# Shaping a nanobody against a VapC family toxin

The target is a type II toxin-antitoxin system VapC family toxin from Thermodesulfobacteriota.

Target sequence: MSCLLDTHALLWTLFDPSRLGTKATDCIQNPDVTVSVSIVSLWEISLKYATGKLELSGVVPDDFPAIVRQSGFELLPIDACDAATFHHLPRMEHKDPFDRLIIWQAISHKLTLISHDSAFAAYRKLGLKVLW

Starting nanobody, numbered sequentially along its chain: QVQLQESGGGLVQAGGSLRLSCAASGRFLFFLGMGWFRQAPGKEREFVAAINTLDGSTNYADSVKGRFTISRDNAKNTVYLQMNSLKPEDTAVYYCAARRLGGDEGSYQYWGQGTQVTVSS

Folding the sequences together gives this model.
């Protein structure tokens, strides 16, 4: 099984893992599971930090590539195919471009998305697997 | 669960050296800082040394400056304390400690069980 964290799940895993759901916790603690982090999440963190929407204590967004690598996550880039085919993802009610890109990566790479956001349930009919 | 395990303690003559190790176990760990504390019988636990994992900067208690060196293996969640020119006053249980992201500076959330260091005269 391979999982992809959304941005909030990444931050909770790093800063306050007690906030993870029970199934999410069981999944990421399984040594047979590969856990990925999208570069989209790193971009979202940097943007939200710059606009004051996210506060980081003791670190800055520049540190996150090293934090992700040292934590043992796999860093998932956006490949050309993911970028070119993104138009196949219906907009639905969800408008956040970072979330939509992460959802598309999860569908395209057949990764189980770890997310608390109930709005992502609408994408299950498009093949998204969501766990919390 | 995060577990810290110290090793390398023991009995040593004054003027001698010991090297303590501390290894962390668990998945998806990142510690903003790792360090060492010690507690002698009848005394409060005191700070010994710390290292910042992002920039490698170090900090030492005055009583050990110049004699002790903290270092970290960047490829592993392992921290070391090289203790040289040991004195009987260094006799204590040495505890490894780690600070996670979001913790206050000087506040450590994870602690080892301790390793005894005894320096005989």
């Amino acid at each position: 099984m391979s999982c992809l964290l959304d941005t909030h799940a990444l931050l909770w895993t790093l800063f306050d893992p007690s906030r993870l759901g029970t199934k999410a916790t069981d999944c990421i603690q399984n040594p047979d599971v590969t856990v990925s982090v999208s570069i989209v999440s790193l971009w979202e963190i940097s943007l939200k930090y710059a606009t004051g929407k996210l506060e980081l204590s003791g670190v800055v967004p520049d540190d996150f590539p090293a934090i992700v690598r040292q934590s043992g996550f796999e860093l998932l880039p956006i490949d050309a195919c993911d970028a070119a085919t993104f138009h196949h993802l219906p907009r639905m009610e969800h408008k956040d471009p970072f979330d939509r890109l992460i959802i598309w990566q999860a569908i395209s790479h057949k990764l189980t998305l770890i997310s608390h956001d109930s709005a992502f349930a609408a994408y299950r009919k498009l093949g998204l697997k969501v766990l919390w | 669960q995060v577990q810290l395990q110290e090793s390398g303690g023991g009995l040593v003559q004054a003027g001698g050296s010991l090297r303590l190790s501390c290894a962390a176990s668990g998945r998806f760990l990142f510690f903003l800082g790792m360090g060492w504390f010690r507690q002698a019988p009848g005394k409060e636990r005191e700070f010994v040394a710390a290292i910042n994992t992002l920039d490698g900067s170090t900090n030492y208690a005055d009583s050990v400056k110049g004699r002790f060196t903290i270092s970290r293996d960047n490829a592993k969640n392992t921290v070391y304390l090289q203790m040289n020119s040991l004195k009987p006053e260094d006799t204590a249980v040495y505890y490894c400690a780690a600070r996670r992201l979001g913790g206050d500076e000087g506040s450590y959330q994870y602690w080892g069980q301790g390793t005894q260091v005894t320096v005989s005269s």

All structures and binding effects here are predictions from computer-modelled interfaces, not measurements.

## The CDR loops and the target's helices

The first design makes R100E and L101V in CDR3, where the binder's Arg100 grazes target Phe15 and its Leu101 rests against target Leu14, Phe15 and Ile67. What is the expected effect on binding?

The pair is expected to diminish binding greatly, and the nanobody has no reliable placement on the target. The charge reversal, the shorter side chain or both could be responsible. The starting design remains the current lead.

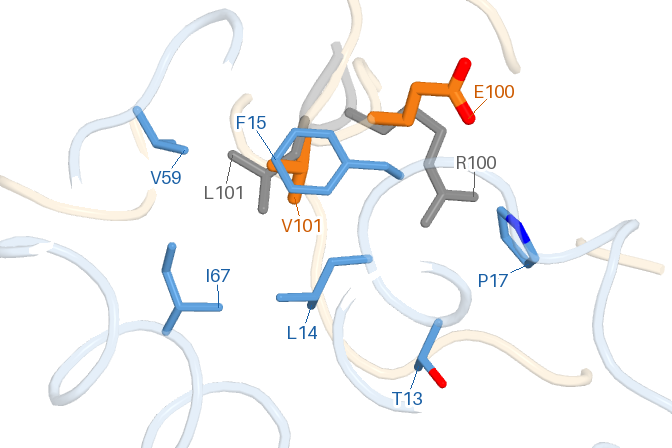
R100E and L101V, with old side chains in gray, new ones in orange, and target residues including Leu14, Phe15 and Ile67 in blue. Each close-up shows one of several predicted models, with close polar atoms joined by dashes; the text counts only contacts that most of the models share.

In CDR1, the binder's Phe28 nestles among target Ile28, Val35, Gly72 and Phe73, with a backbone hydrogen bond to Ser71. In CDR2, its Leu54 touches target Asp63. Does binding rise after F28V and L54W?

No, predicted binding falls steeply, and no convincing complex emerges. Valine may underfill the hydrophobic patch, or tryptophan may crowd its neighbours. Neither is kept.

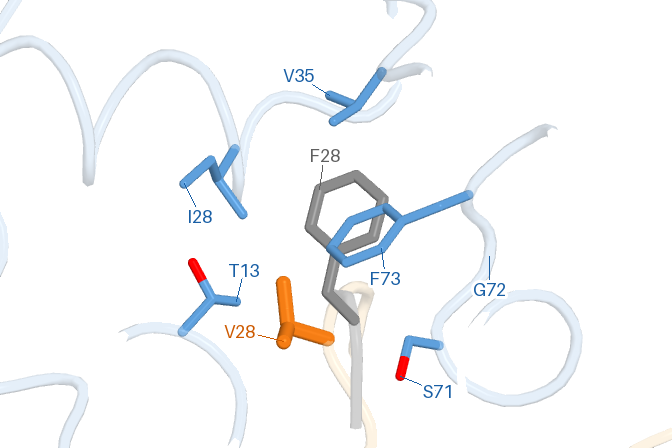
F28V beside target Ile28, Val35, Gly72 and Phe73.

F30P and L54P replace the binder's Phe30, which lies against target Ile67 and Gln70, and its Leu54, next to target Asp63. Would you expect them to destabilise the complex?

Yes, the complex is likely destabilised severely, and the pair is dropped. No dependable binding arrangement remains. Proline restricts the backbone and removes its amide hydrogen, so either loop might be distorted.

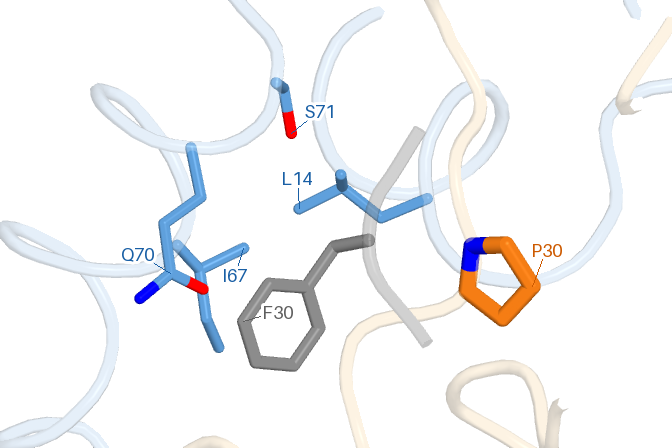
F30P near target Leu14, Ile67, Gln70 and Ser71.

## Around CDR1 positions 29 and 32

The binder's Leu29 only brushes target Gln70 and Ser71, while its Gln109, in CDR3, makes no lasting contact. Which way does affinity move with L29T and Q109D?

Predicted affinity moves upward, and this design becomes the current lead. The new Thr29 just skims target Ser71, and Asp109 has no steady partner on the target. The contacts do not explain the gain, and neither substitution can be credited alone.

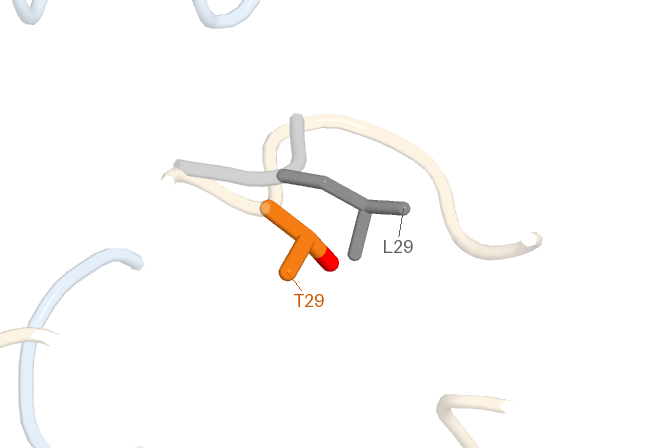
L29T, with no target residue near enough to be drawn.

In the current lead, the binder's Leu32 leans on Val59 in a target loop. At your best estimate, does L32P strengthen, weaken or preserve binding?

It roughly preserves binding, by this prediction, and is not adopted. Pro32 has no persistent contact with the target, which suggests that the leucine's contact contributes little.

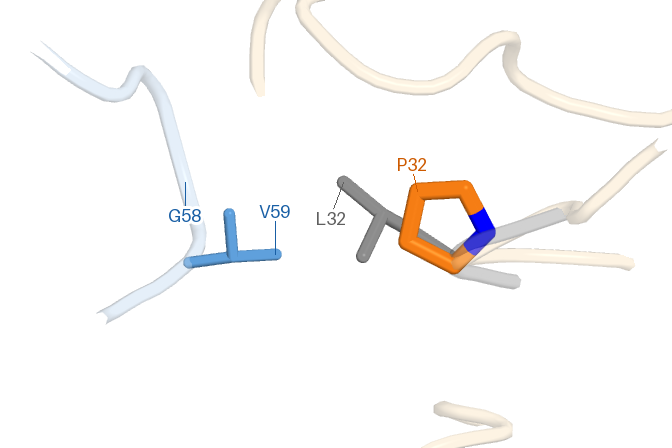
L32P beside target Gly58 and Val59.

## CDR1 and CDR3 facing the helices

F30V and L101S alter the binder's Phe30, against target Ile67 and Gln70, and its Leu101, against target Leu14, Phe15 and Ile67. Do they leave binding better or worse than in the current lead?

Far worse, the prediction says, and both are discarded. The nanobody finds no well-defined position. Shrinking both neighbours of target Ile67 may remove too much packing at once.

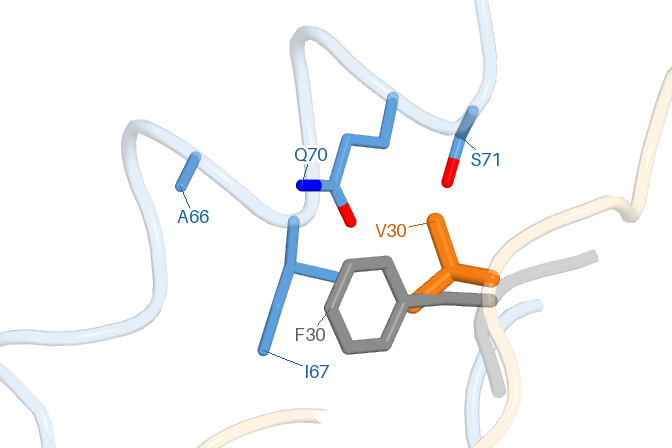
F30V near target Ala66, Ile67, Gln70 and Ser71.

The binder's Arg100 has no steady contact with the target in the current lead. What effect would you expect from R100W alone?

It is expected to diminish binding sharply, so arginine stays. The complex cannot be modelled with confidence, and no lost contact explains why. Perhaps the site suits a flexible, positive side chain, which would also fit the earlier result involving glutamate.

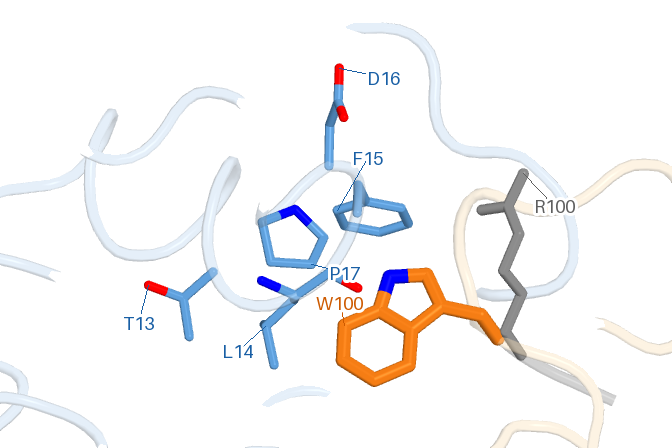
R100W near target Leu14, Phe15, Asp16 and Pro17.

Now F30V comes by itself, removing the binder's ring from target Ile67 and Gln70. Does binding rise?

No, it is predicted to fall, and the current lead stands. Val30 touches target Ser71 instead, as does the binder's Phe28, while the backbone of its Gly102 gains a hydrogen bond to target Ser57. These additions apparently cannot replace the ring's broad packing surface. The loss is milder than with L101S included, so serine probably added to that earlier drop.

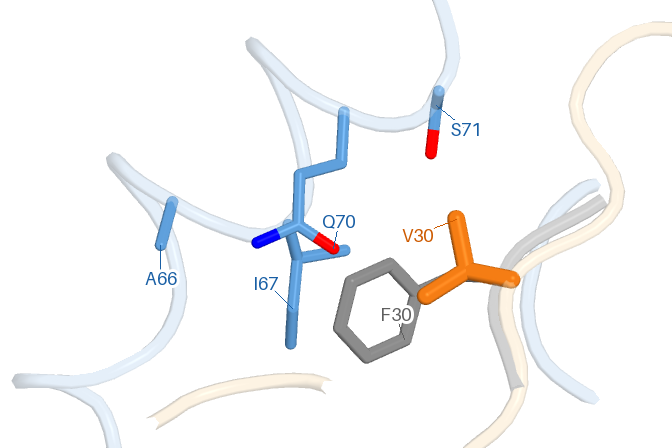
F30V alongside target Ile67, Gln70 and Ser71.

## CDR1 against the target's strand and loops

F28N puts a small polar amide where the binder's Phe28 meets target Ile28, Val35, Gly72 and Phe73. Would you expect it to destabilise the complex?

Yes, the modelled complex is much less stable, and the substitution is rejected. Asn28 hydrogen-bonds to the backbone of target Ile28 but packs only against Phe73. The binder's neighbouring Arg27 also loses its hydrogen bonds to the backbone of target Ile28, Asn30 and Val33. The ring seems both to cover hydrophobic surface and to hold that arginine in position.

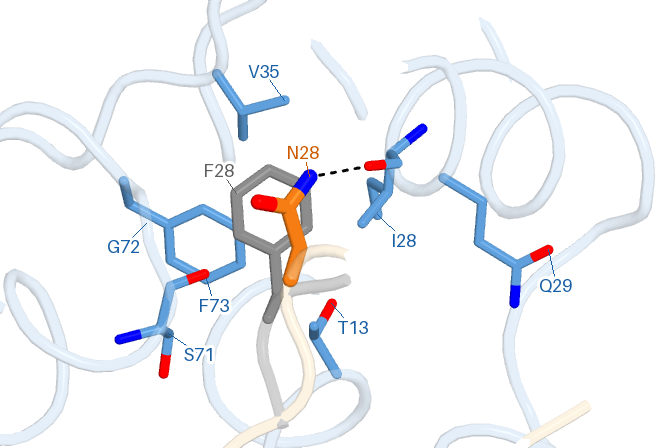
F28N among target Ile28, Val35, Gly72 and Phe73.

L32Y places a large aromatic side chain where the binder's Leu32 touches target Val59. In which direction does affinity move?

Computed affinity moves far downward, so leucine is retained. No credible bound arrangement appears. Since proline was tolerated here, tyrosine's bulk is a likelier cause than the loss of leucine.

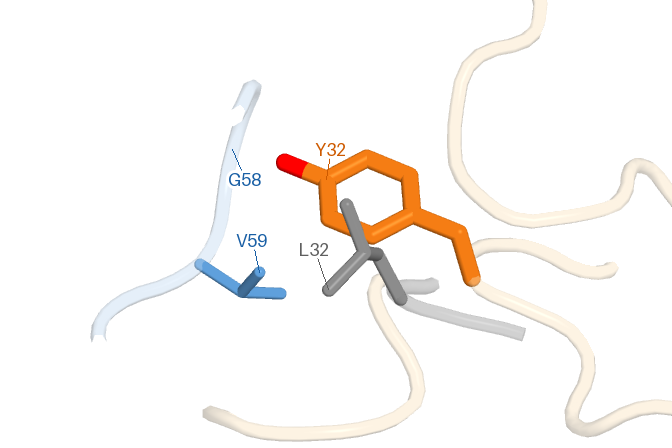
L32Y next to target Gly58 and Val59.

F28Y adds a hydroxyl to the binder's ring that sits against target Ile28, Val35, Gly72 and Phe73. With it comes G33Y, at a glycine with no regular target contact. Do you estimate that the pair strengthens, weakens or preserves binding?

It strengthens binding, by this prediction, and both substitutions join the current lead. Tyr28 keeps the ring's packing and hydrogen-bonds to the backbone of target Val35, while its own backbone bonds to that of target Ser71. The binder's Arg100 now meets target Pro17, but Tyr33 makes no lasting contact. A ring with an added polar anchor plausibly explains the gain, although an indirect contribution from Tyr33 cannot be excluded.

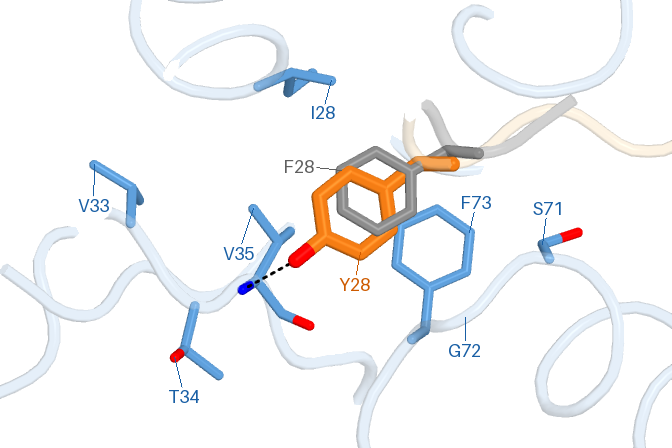
F28Y with target Ile28, Val35, Ser71 and Phe73.

## The target's Leu14, Phe15 and Ile67 patch

The binder's Leu101 now lies against target Leu14, Phe15, Val59 and Ile67. Does L101N, a polar replacement of similar size, leave binding better or worse?

Better, as predicted here, and this design becomes the current lead. Asn101 sits against target Ser57, while the binder's Phe30 leaves target Gln70 and picks up Leu14 and Phe15. The backbone of its Arg27 also gains a hydrogen bond to target Gln29. Phe30 appears to take over the hydrophobic surface that leucine vacates, so losing a residue's contacts need not leave a patch uncovered.

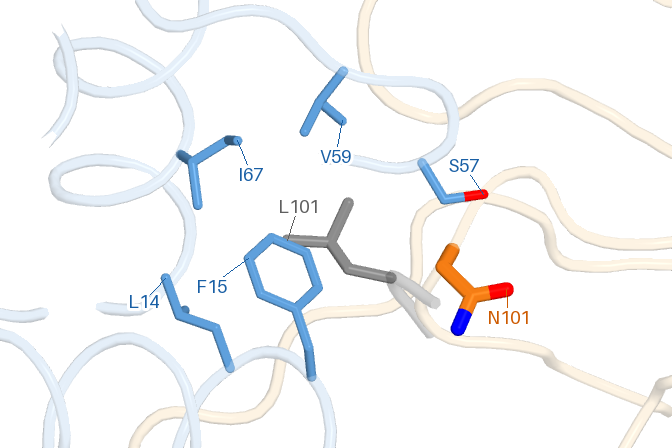
L101N near target Leu14, Phe15, Ser57 and Ile67.

Next, F30Y changes the binder's Phe30, on target Leu14, Phe15 and Ile67, and L54S shortens its Leu54, on target Asp63 and Ile67. What is the expected effect?

Binding is expected to diminish greatly, and neither is carried forward. The nanobody's placement becomes uncertain. Burying a hydroxyl among hydrophobic residues may be costly, as may losing the leucine's packing, but the two effects cannot be separated.

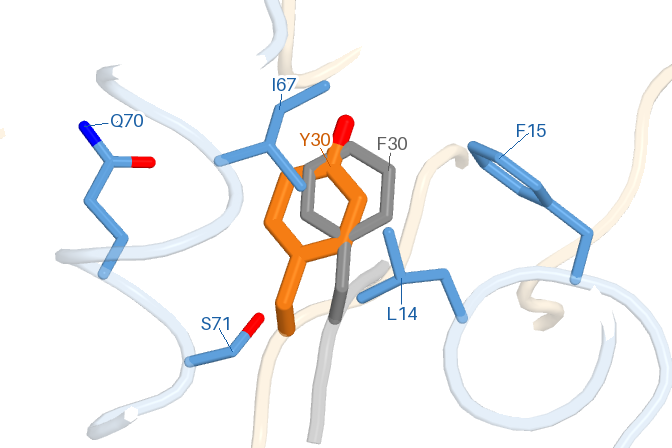
F30Y beside target Leu14, Phe15 and Ile67.

F30I swaps the binder's ring on target Leu14, Phe15 and Ile67 for a branched hydrophobic side chain. Does binding rise?

No, modelled binding falls a long way, and phenylalanine stays. There is no trustworthy complex to inspect. Together with the valine result, this suggests that the position needs the ring's reach and flat shape as well as its hydrophobicity.

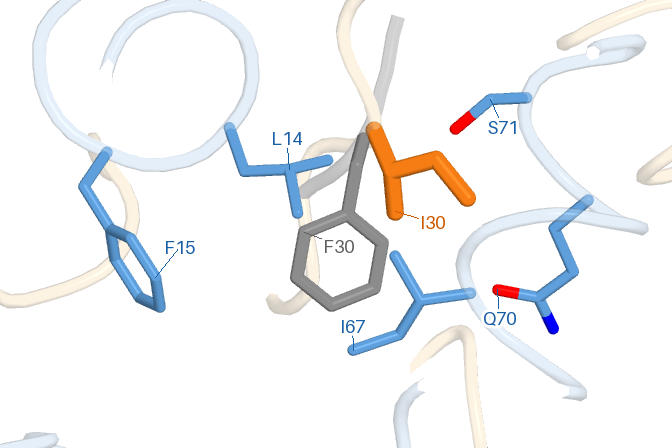
F30I facing target Leu14, Phe15 and Ile67.

## The target's backbone from Ile28 to Val33

The binder's Arg27 lies along target Gln29, Asn30 and Pro31. Its side chain hydrogen-bonds to the backbone of target Ile28, Asn30 and Val33, and its own backbone bonds to Gln29. Would you expect R27K, which keeps the positive charge, to destabilise the complex?

Yes, a large destabilisation is predicted, and arginine is kept. Lys27 retains the other hydrogen bonds but loses the one to target Ile28, along with packing against Asn30. Farther away, the binder's Phe30 and Arg100 both leave target Phe15, and Arg100 loses a hydrogen bond to the backbone of target Leu14. New bonds from the binder's Asn74 to target Gln70, and from its Asn101 to the Leu14 backbone, do not appear to compensate. Lysine's single amino group probably cannot span the backbone oxygens that arginine's broad guanidinium group reaches.

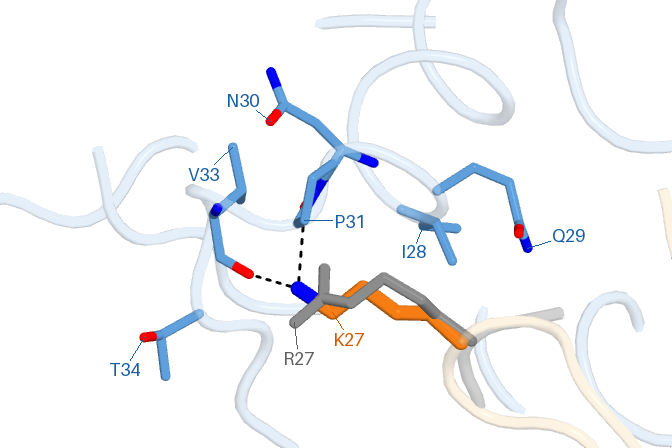
R27K along target Ile28, Gln29, Asn30, Pro31 and Val33.

## The whole interface

The best design carries F28Y, L29T, G33Y, L101N and Q109D. It is predicted to bind far better than the starting nanobody, with a confidently modelled interface.

Final sequence: QVQLQESGGGLVQAGGSLRLSCAASGRYTFFLYMGWFRQAPGKEREFVAAINTLDGSTNYADSVKGRFTISRDNAKNTVYLQMNSLKPEDTAVYYCAARRNGGDEGSYDYWGQGTQVTVSS

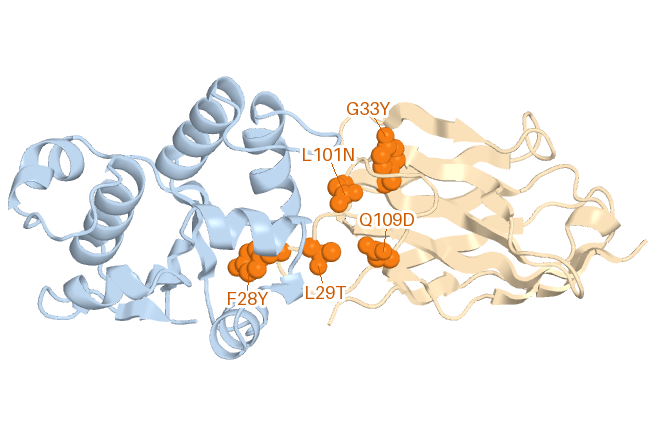
The final complex, with the target in pale blue, the binder in pale orange and the side chains that differ from the start as orange spheres.

The predictions favor an interface built around the binder's CDR1. Position 27 calls for arginine to bond with the target's backbone. Position 28 calls for an aromatic ring against target Ile28, Val35 and Phe73, with tyrosine offering an added hydrogen bond. Position 30 calls for phenylalanine on target Leu14, Phe15 and Ile67.

In CDR3, they favor Arg100 beside target Leu14, Phe15 and Pro17, with Asn101 and the Gly102 backbone meeting target Ser57. The binder's Leu54 supplies packing against target Asp63 and Ile67, though it was never changed alone. Nor were Thr29, Tyr33 and Asp109 introduced alone, so their individual value is unknown.

The predictions argue against lysine at binder position 27, small side chains at 28, branched aliphatic ones at 30, and bulky aromatics at 32 or 100.